The binder covered a mostly helical face of an SRPBCC family protein from Halobacteria. A hydrophobic patch ran along this face toward a cluster of arginines, with a loop and neighbouring strand residues at one edge. The binder was a 79-residue minibinder.

Target sequence: MPTFEHTIDVAAPVEHVSEFMTDPANWPRTHASISQLEITESSDDETRMDATFRVLGIGNEGEMVQRILEPDAHVEVSFESDGLSGTADYRYSESDGVTTIVEFVDYEFGDSLLDRIMEPVAKRYNERQFRHSLESSKELIEAELAENERMAAA

Starting binder: SDEEDETGGISEEQENRNIATVTRLLKKFLKQLKNSKDGKYDEDLLAEVRAAISQLGPRLARAVMARFDAALAAFKARF

Computed backbone of the complex, before any changes:
């Protein structure tokens, strides 16, 4: 079962980072692979969603479940579709006003003949897409915080 | 090592477009094989698939082509 890990630093308090990262409304803005998302059930610690994903240029309808395992510290997102299924685990820590996000992803592709032939490409593509999504989230969070600081200083 | 060969000197955007092309053509070709009753397939589409795979950069192209060739050989062996 393939896995990868990414780490990124965000110049923002952990509560702000966690709030942004755990709001599914932000995911289509930061994840090029998510074109449509609809919350189907929500509670304090669990959110279920239907989404349309693009994997290797192919659109797939699927389901995601976000679970807040430890507020501002540990969040798990499971995803399920025909072409890609797995779990993305997010751990947050803060030091000196900087939040470190550790993203650990555990996934598998479908086992169709196409999936087996394309596996080397799918692995590279998937890891890259997750990394880009973290980078996009960092950019948006830091821009939002910088704007808040300018407004407060005025 | 794999990191140096993955791009083949092309941008990530171009690589993603190449991947989408391979996926689309390969899906179409494999569907044709799945539906074949007599072992025949479109030779022009086959050539398009191979050309698209060749655009993936050396290591990925080699890995994908090897897997594709094995699949095509298995299909032919049934007929």
């Amino acid at each position: 079962m393939p896995t990868f890990e990414h780490t990124i630093d965000v110049a923002a308090p952990v509560e702000h980072v966690s709030e942004f990262m755990t709001d599914p409304a932000n995911w289509p803005r930061t994840h090029a692979s998510i074109s449509q998302l609809e919350i189907t059930e929500s509670s304090d610690d669990e959110t279920r969603m239907d989404a349309t994903f693009r994997v290797l240029g192919i659109g797939n309808e699927g389901e995601m479940v976000q679970r807040i395992l430890e507020p501002d510290a540990h969040v798990e997102v499971s995803f399920e579709s025909d072409g890609l299924s797995g779990t993305a685990d997010y751990r947050y820590s803060e030091s000196d006003g900087v939040t470190t996000i550790v993203e650990f992803v555990d996934y598998e592709f479908g086992d169709s003949l196409l999936d087996r032939i394309m596996e080397p490409v799918a692995k590279r593509y998937n890891e890259r897409q997750f990394r880009h999504s973290l980078e996009s989230s960092k950019e948006l969070i830091e821009a939002e915080l910088a704007e808040n600081e300018r407004m407060a200083a005025a | 090592s794999d990191e140096e060969d993955e791009t083949g000197g092309i941008s990530e955007e171009q690589e993603n477009r190449n991947i989408a092309t391979v996926t689309r053509l390969l899906k179409k070709f494999l569907k044709q094989l799945k539906n074949s009753k007599d072992g025949k397939y479109d030779e022009d589409l086959l050539a398009e698939v191979r050309a698209a795979i060749s655009q993936l950069g050396p290591r990925l192209a080699r890995a994908v082509m090897a897997r594709f060739d094995a699949a095509l050989a298995a299909f032919k062996a049934r007929f």

Every structure and binding outcome described here was computed, and none was measured.

At the start, binder helices 1 and 3 lay over the patch formed by target Leu113, Leu114, Ile117, Met118, Pro120 and Val121. Helix 1 also reached target Leu56, Arg124, Arg128 and His132. Each round mutated the parent, the best design up to that point. Residues numbered above 100 belong to the target, and lower numbers are the binder's unless marked otherwise.

## Round 1: E12D+L60Q

For E12D+L60Q, predicted binding was higher, and this design became the parent. In helix 1, the shorter Asp12 kept its contact with Arg128 and hydrogen bond to His132 but lost the salt bridge to Arg131. In helix 3, Gln60 stayed on Val121 and left Pro120, which Val64 picked up. Neither mutation could be credited alone.

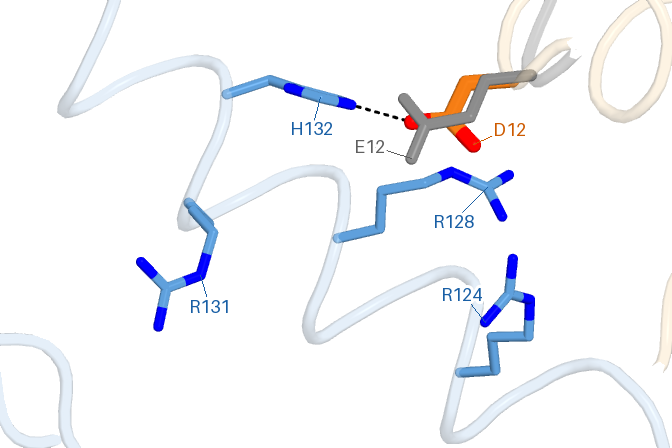
E12D, with the old side chain in gray, the new one in orange and target Arg124, Arg128, Arg131 and His132 in blue. These views use one predicted model apiece and draw its polar contacts as dashes; some don't hold up in repeat predictions, and the text doesn't count them.

## Round 2: D12N+V22I+F68L

The model said D12N+V22I+F68L weakened the interface, so the parent stayed. Asn12 hydrogen-bonded to Arg128 but lost His132, and Asn16 lost its own bond to Arg128. Ile22 and Leu68 retained their predecessors' contacts with Met118 and Ile117, respectively. Removing a negative charge beside the arginines may have been the cost.

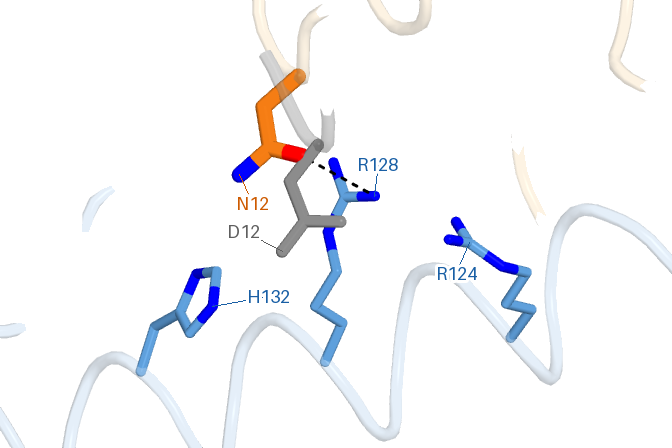
D12N with target Arg124, Arg128 and His132.

## Round 3: A52L+D69E

When A52L+D69E was applied, predicted binding stayed about flat, and the parent was kept. Neither position 52 in helix 2 nor position 69 in helix 3 made steady target contact, before or after. Elsewhere, Asp12 gained salt bridges to Arg128 and Arg131, while Thr23 lost its hydrogen bond to the backbone of target Leu56.

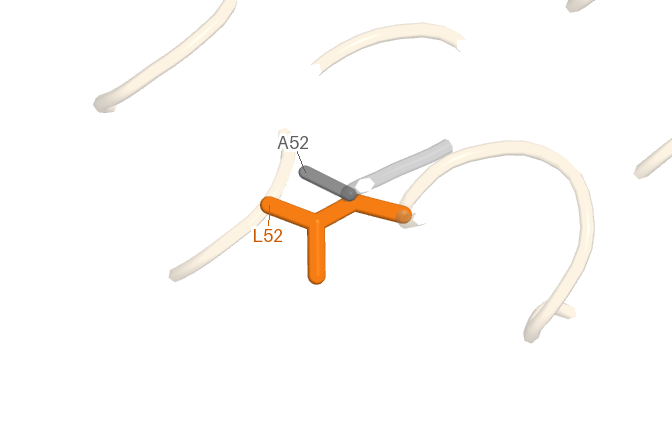
A52L, with no target residue close enough to be drawn.

## Round 4: D12N+A63L

Compared with the parent, D12N+A63L produced looser predicted binding and was dropped. Asn12 again hydrogen-bonded to Arg128 and let go of His132. In helix 3, Leu63 rested on Pro120 as alanine had. The repeated result suggested that position 12 suited an acid, although D12N was never tested alone.

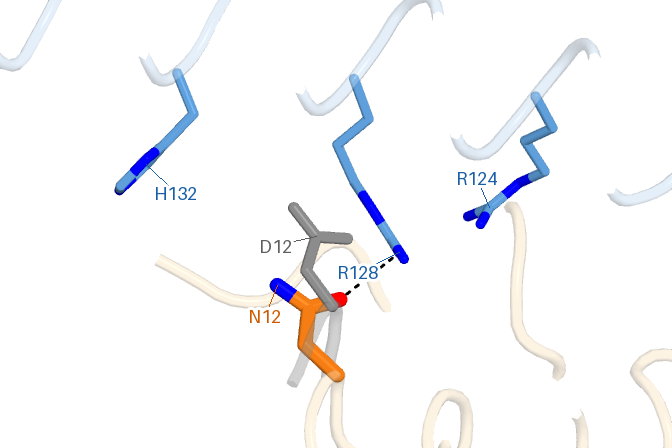
D12N beside target Arg124, Arg128 and His132.

## Round 5: E4S+G57L

For E4S+G57L, computed binding was higher, making this the new parent. Both mutations lay in binder loops. Position 4 had no steady target contact either way, whereas Leu57 reached Arg124, which glycine had not. Leucine can lie against the nonpolar stem of an arginine, a plausible source of the gain.

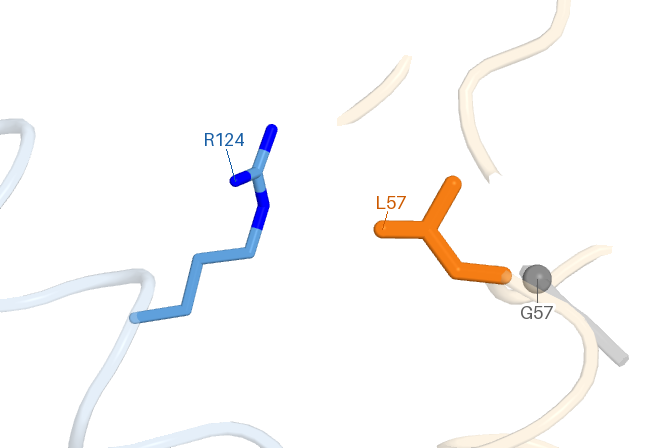
G57L with target Arg124.

## Round 6: A20Q+L57M

In the model, A20Q+L57M weakened the interface, and neither mutation was kept. Ala20 in helix 1 had only grazed the target loop, while Gln20 settled against target Gly57. The more flexible Met57 made no steady contact with Arg124. Asn16 and Ile19 gained contact with Tyr125, but the overall decline fitted a useful role for Leu57.

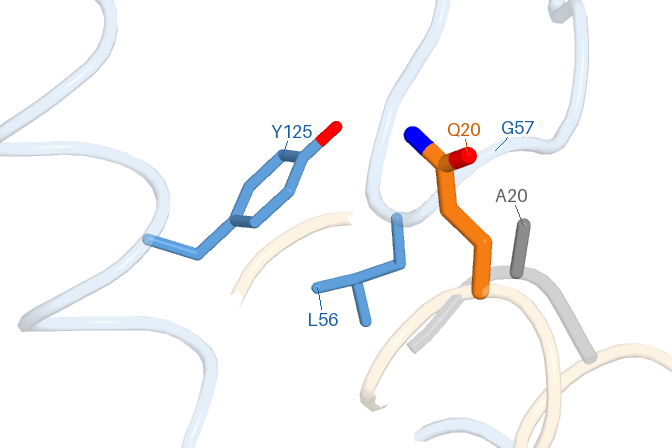
A20Q with target Leu56, Gly57 and Tyr125.

## Round 7: E15Q+V22P+L26R

With E15Q+V22P+L26R applied, predicted binding fell sharply, and the parent stood. The binder could not be placed reliably, so its new contacts were unknown. Glu15 had paired with Arg124 and Arg128, Val22 had touched Met118, and Leu26 had covered Leu114, Ile117 and Met118. Losing an acid, putting proline inside helix 1 and pushing a charge into the patch could each have hurt.

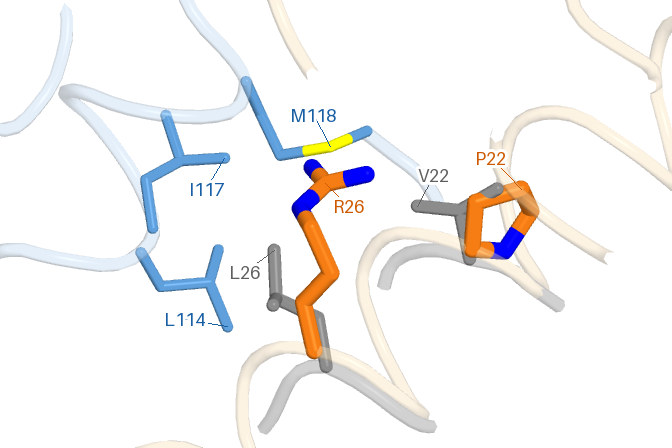
L26R and V22P, laid onto the parent's pose, with target Leu114, Ile117 and Met118.

## Round 8: T7D+Q60E

Relative to the parent, T7D+Q60E gave looser modelled binding and was set aside. In the binder's opening loop, Asp7 lost the faint contact threonine had made with Arg124. Glu60 stayed on Val121 and added a salt bridge to Arg124. That favorable-looking pairing left the decline without a clear explanation.

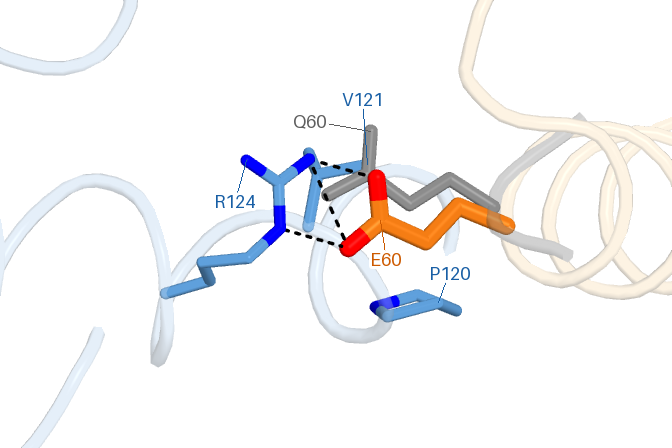
Q60E with target Pro120, Val121 and Arg124.

## Round 9: L26K+F68N

For L26K+F68N, predicted binding was much lower, and the parent was retained. Lys26 still reached Ile117 and Met118 but lost Leu114, while Asn68 only brushed Ile117, where phenylalanine had packed. Both mutations brought polar groups to the hydrophobic patch, probably covering it less well and paying a penalty for shedding water.

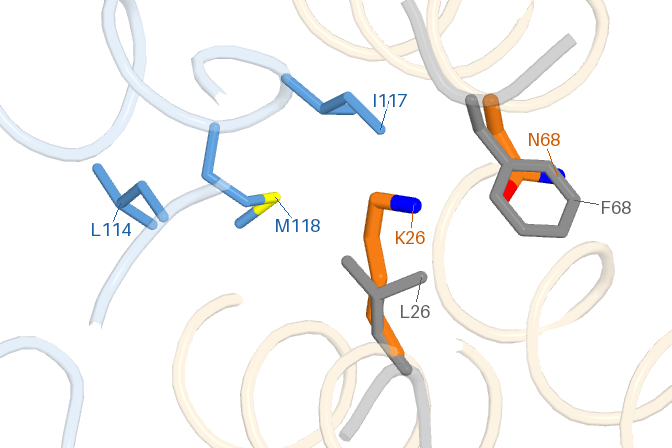
L26K and F68N with target Leu114, Ile117 and Met118.

## Round 10: N16Y+A20I

The model said N16Y+A20I greatly weakened the interface, so the pair was discarded. Tyr16 lay against Tyr125 in place of asparagine's hydrogen bond to Arg128, and Ile20 pressed on target Leu56. Asp12 lost its bond to His132, and Thr23 its bond to the target backbone. The added bulk may have nudged helix 1 out of hydrogen-bonding position.

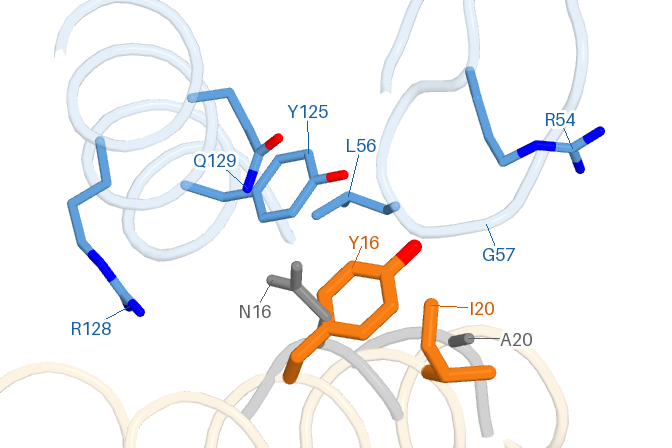
N16Y and A20I with target Leu56, Gly57, Tyr125 and Arg128.

## Round 11: Q60V+F68L

When Q60V+F68L was applied, computed binding went down steeply, leaving the parent in place. Val60 touched Pro120 as well as Val121, but the smaller Leu68 scarcely reached Ile117. Thinner coverage of Ile117 may have mattered, though Leu68 had held that contact in round 2. Valine is also a poorer helix former than glutamine.

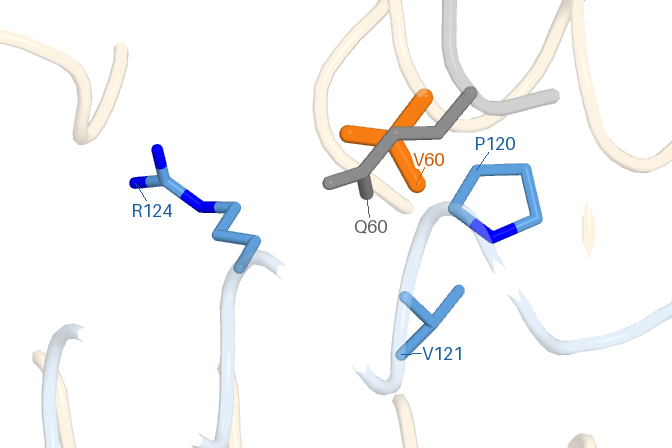
Q60V with target Pro120, Val121 and Arg124.

## Round 12: N16Y+I19V+A71W

Against the parent, N16Y+I19V+A71W produced far looser predicted binding and was not carried forward. Tyr16 again gave up the Arg128 hydrogen bond, this time touching target Gly57 and Tyr125. Val19 kept target Leu56 and Val121, and Trp71 in helix 3 kept Leu113. Tyr16, shared with round 10, was a likely but unproven cause.

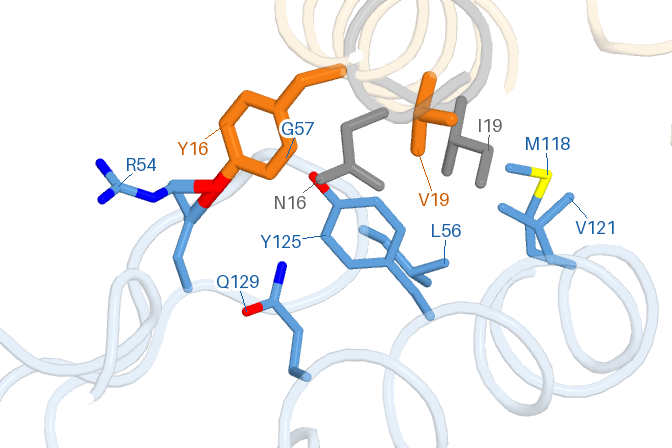
I19V and N16Y with target Leu56, Gly57, Val121 and Tyr125.

## Round 13: V22A+A52L+Q55K

For V22A+A52L+Q55K, modelled binding was higher, and the design became the parent. Ala22 gave up valine's contact with Met118, and positions 52 and 55 in helix 2 still made no steady target contact. Thr23 gained packing against target Leu56, and Arg24 hydrogen-bonded to the backbone of target Gly57, despite nearing the like charge of target Arg54. The benefit seemed indirect, perhaps from helix 1 settling against the loop.

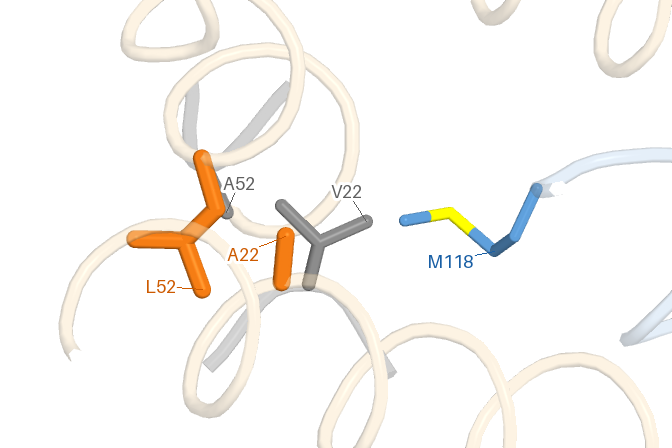
V22A and A52L with target Met118.

## Round 14: L26M+L30K+Q60K

According to the model, L26M+L30K+Q60K severely weakened the interface, and the parent stayed. Met26 retained only Ile117. Lys30 traded helix 1's packing on Leu113, Leu114 and Ile117 for a salt bridge to Asp115, and Lys60 left Val121 to graze Pro120. The binder shifted, suggesting that a salt bridge could not replace the hydrophobic anchor.

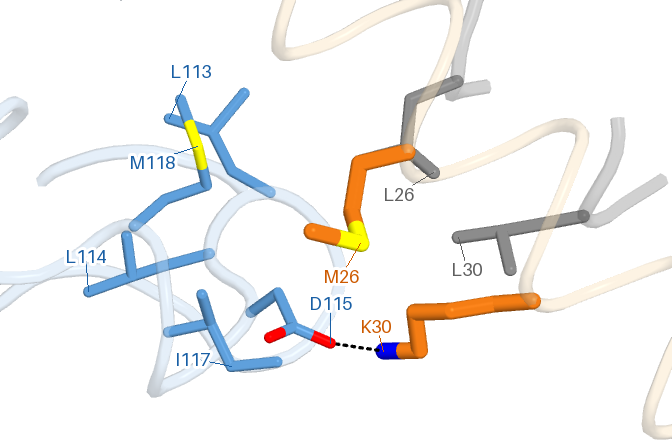
L26M and L30K with target Leu113, Leu114, Asp115, Ile117 and Met118.

## Round 15: L26R+L56S+Q60M

With L26R+L56S+Q60M in the binder, predicted binding dropped a long way, and the variant was rejected. No dependable placement emerged. In the parent, the binder's loop residue Leu56 had lightly touched Met118 and Val121, and Gln60 had rested on Val121. As in round 7, arginine replacing Leu26 on the hydrophobic patch was a plausible cause.

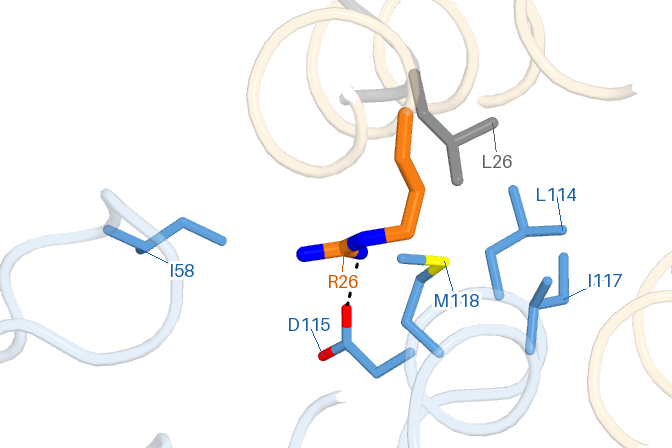
L26R with target Ile58, Leu114, Ile117 and Met118.

## Round 16: E15D+L30D

Compared with the parent, E15D+L30D gave looser computed binding and was dropped. The shorter Asp15 kept the salt bridge to Arg128 but not the one to Arg124. Asp30 only skimmed Leu113 and lost Leu114 and Ile117. Position 15 appeared to need glutamate's reach, and position 30 a nonpolar side chain.

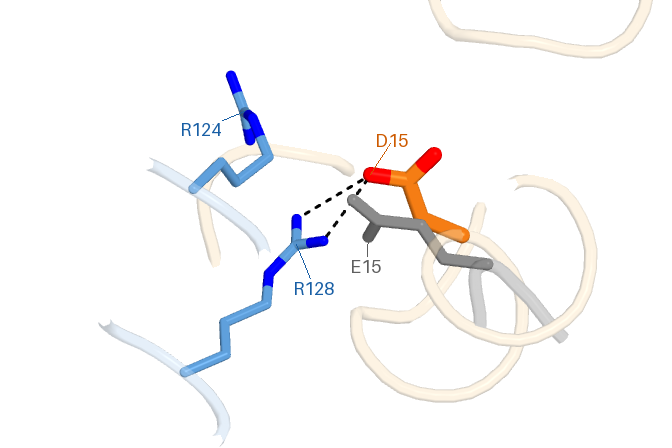
E15D with target Arg124 and Arg128.

## Round 17: A20R+T23V+V64F

For A20R+T23V+V64F, predicted binding was far lower, so the parent remained. Val23, lacking threonine's hydroxyl, lost the hydrogen bond to the backbone of target Leu56. Arg20 lay against target Gly57, whose backbone bond to Arg24 disappeared. Phe64 kept Ile117 and Met118 but exchanged Pro120 for Val121. Disruption of the bonds to the target loop probably contributed.

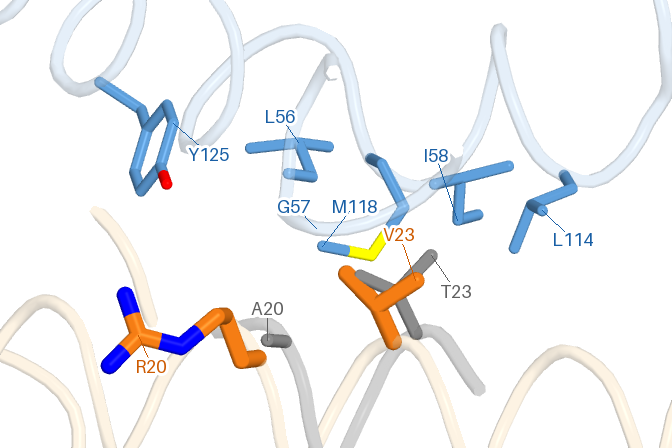
T23V and A20R with target Leu56, Gly57, Ile58, Leu114 and Met118.

## Round 18: I19F+A71K

The model said I19F+A71K weakened the interface substantially, and the parent was kept. Phe19 added Tyr125 to isoleucine's contacts with target Leu56 and Val121, while Lys71 lay on Ile117, which alanine had only grazed. Thr23 and Arg24 both lost their hydrogen bonds to the target loop. The larger ring may have propped helix 1 away from it.

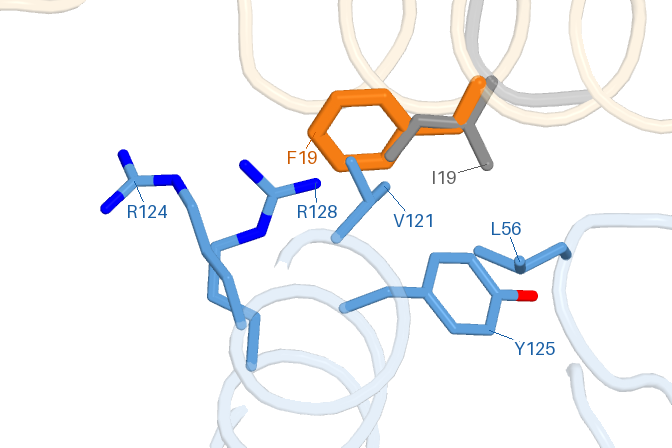
I19F with target Leu56, Val121, Arg124, Tyr125 and Arg128.

## The resulting design

The best design came from round 13 and carried E4S+E12D+V22A+A52L+Q55K+G57L+L60Q. Its interface was modelled confidently, and its predicted binding was far better than that of the start.

Final binder: SDESDETGGISDEQENRNIATATRLLKKFLKQLKNSKDGKYDEDLLAEVRALISKLLPRQARAVMARFDAALAAFKARF

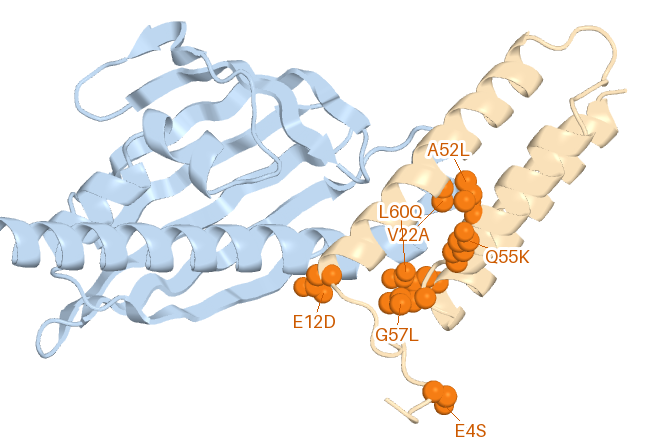
The whole final complex, with the target in pale blue, the binder in pale orange and side chains that differ from the start as orange spheres.

## What the predictions favored

Because mutations always came in groups, preferences at single positions remained inferences. On the hydrophobic patch, the predictions favored nonpolar side chains: Leu26 and Leu30 over Leu114 and Ile117, backed by Val64 and Phe68, with Ala63 on Pro120. Gln60 sat on Val121, and Arg67 paired with Glu119 and the Arg116 backbone.

At the arginine cluster, they favored acids at positions 12 and 15, with Asp12 reaching Arg128 and His132, and Glu15 long enough to bridge Arg124 and Arg128. Small, polar Asn16 bonded to Arg128 and Gln129, and binder Leu57 lay against Arg124. Along the target loop, they favored Ile19 for packing, a small residue at position 20, and Thr23 and Arg24 for hydrogen bonds to the backbone.

The predictions argued against charges at positions 26 and 30, smaller side chains at 68, and extra bulk at 16, 19 or 20. Added contacts often came with weaker predicted binding when coverage of the patch or existing hydrogen bonds were lost.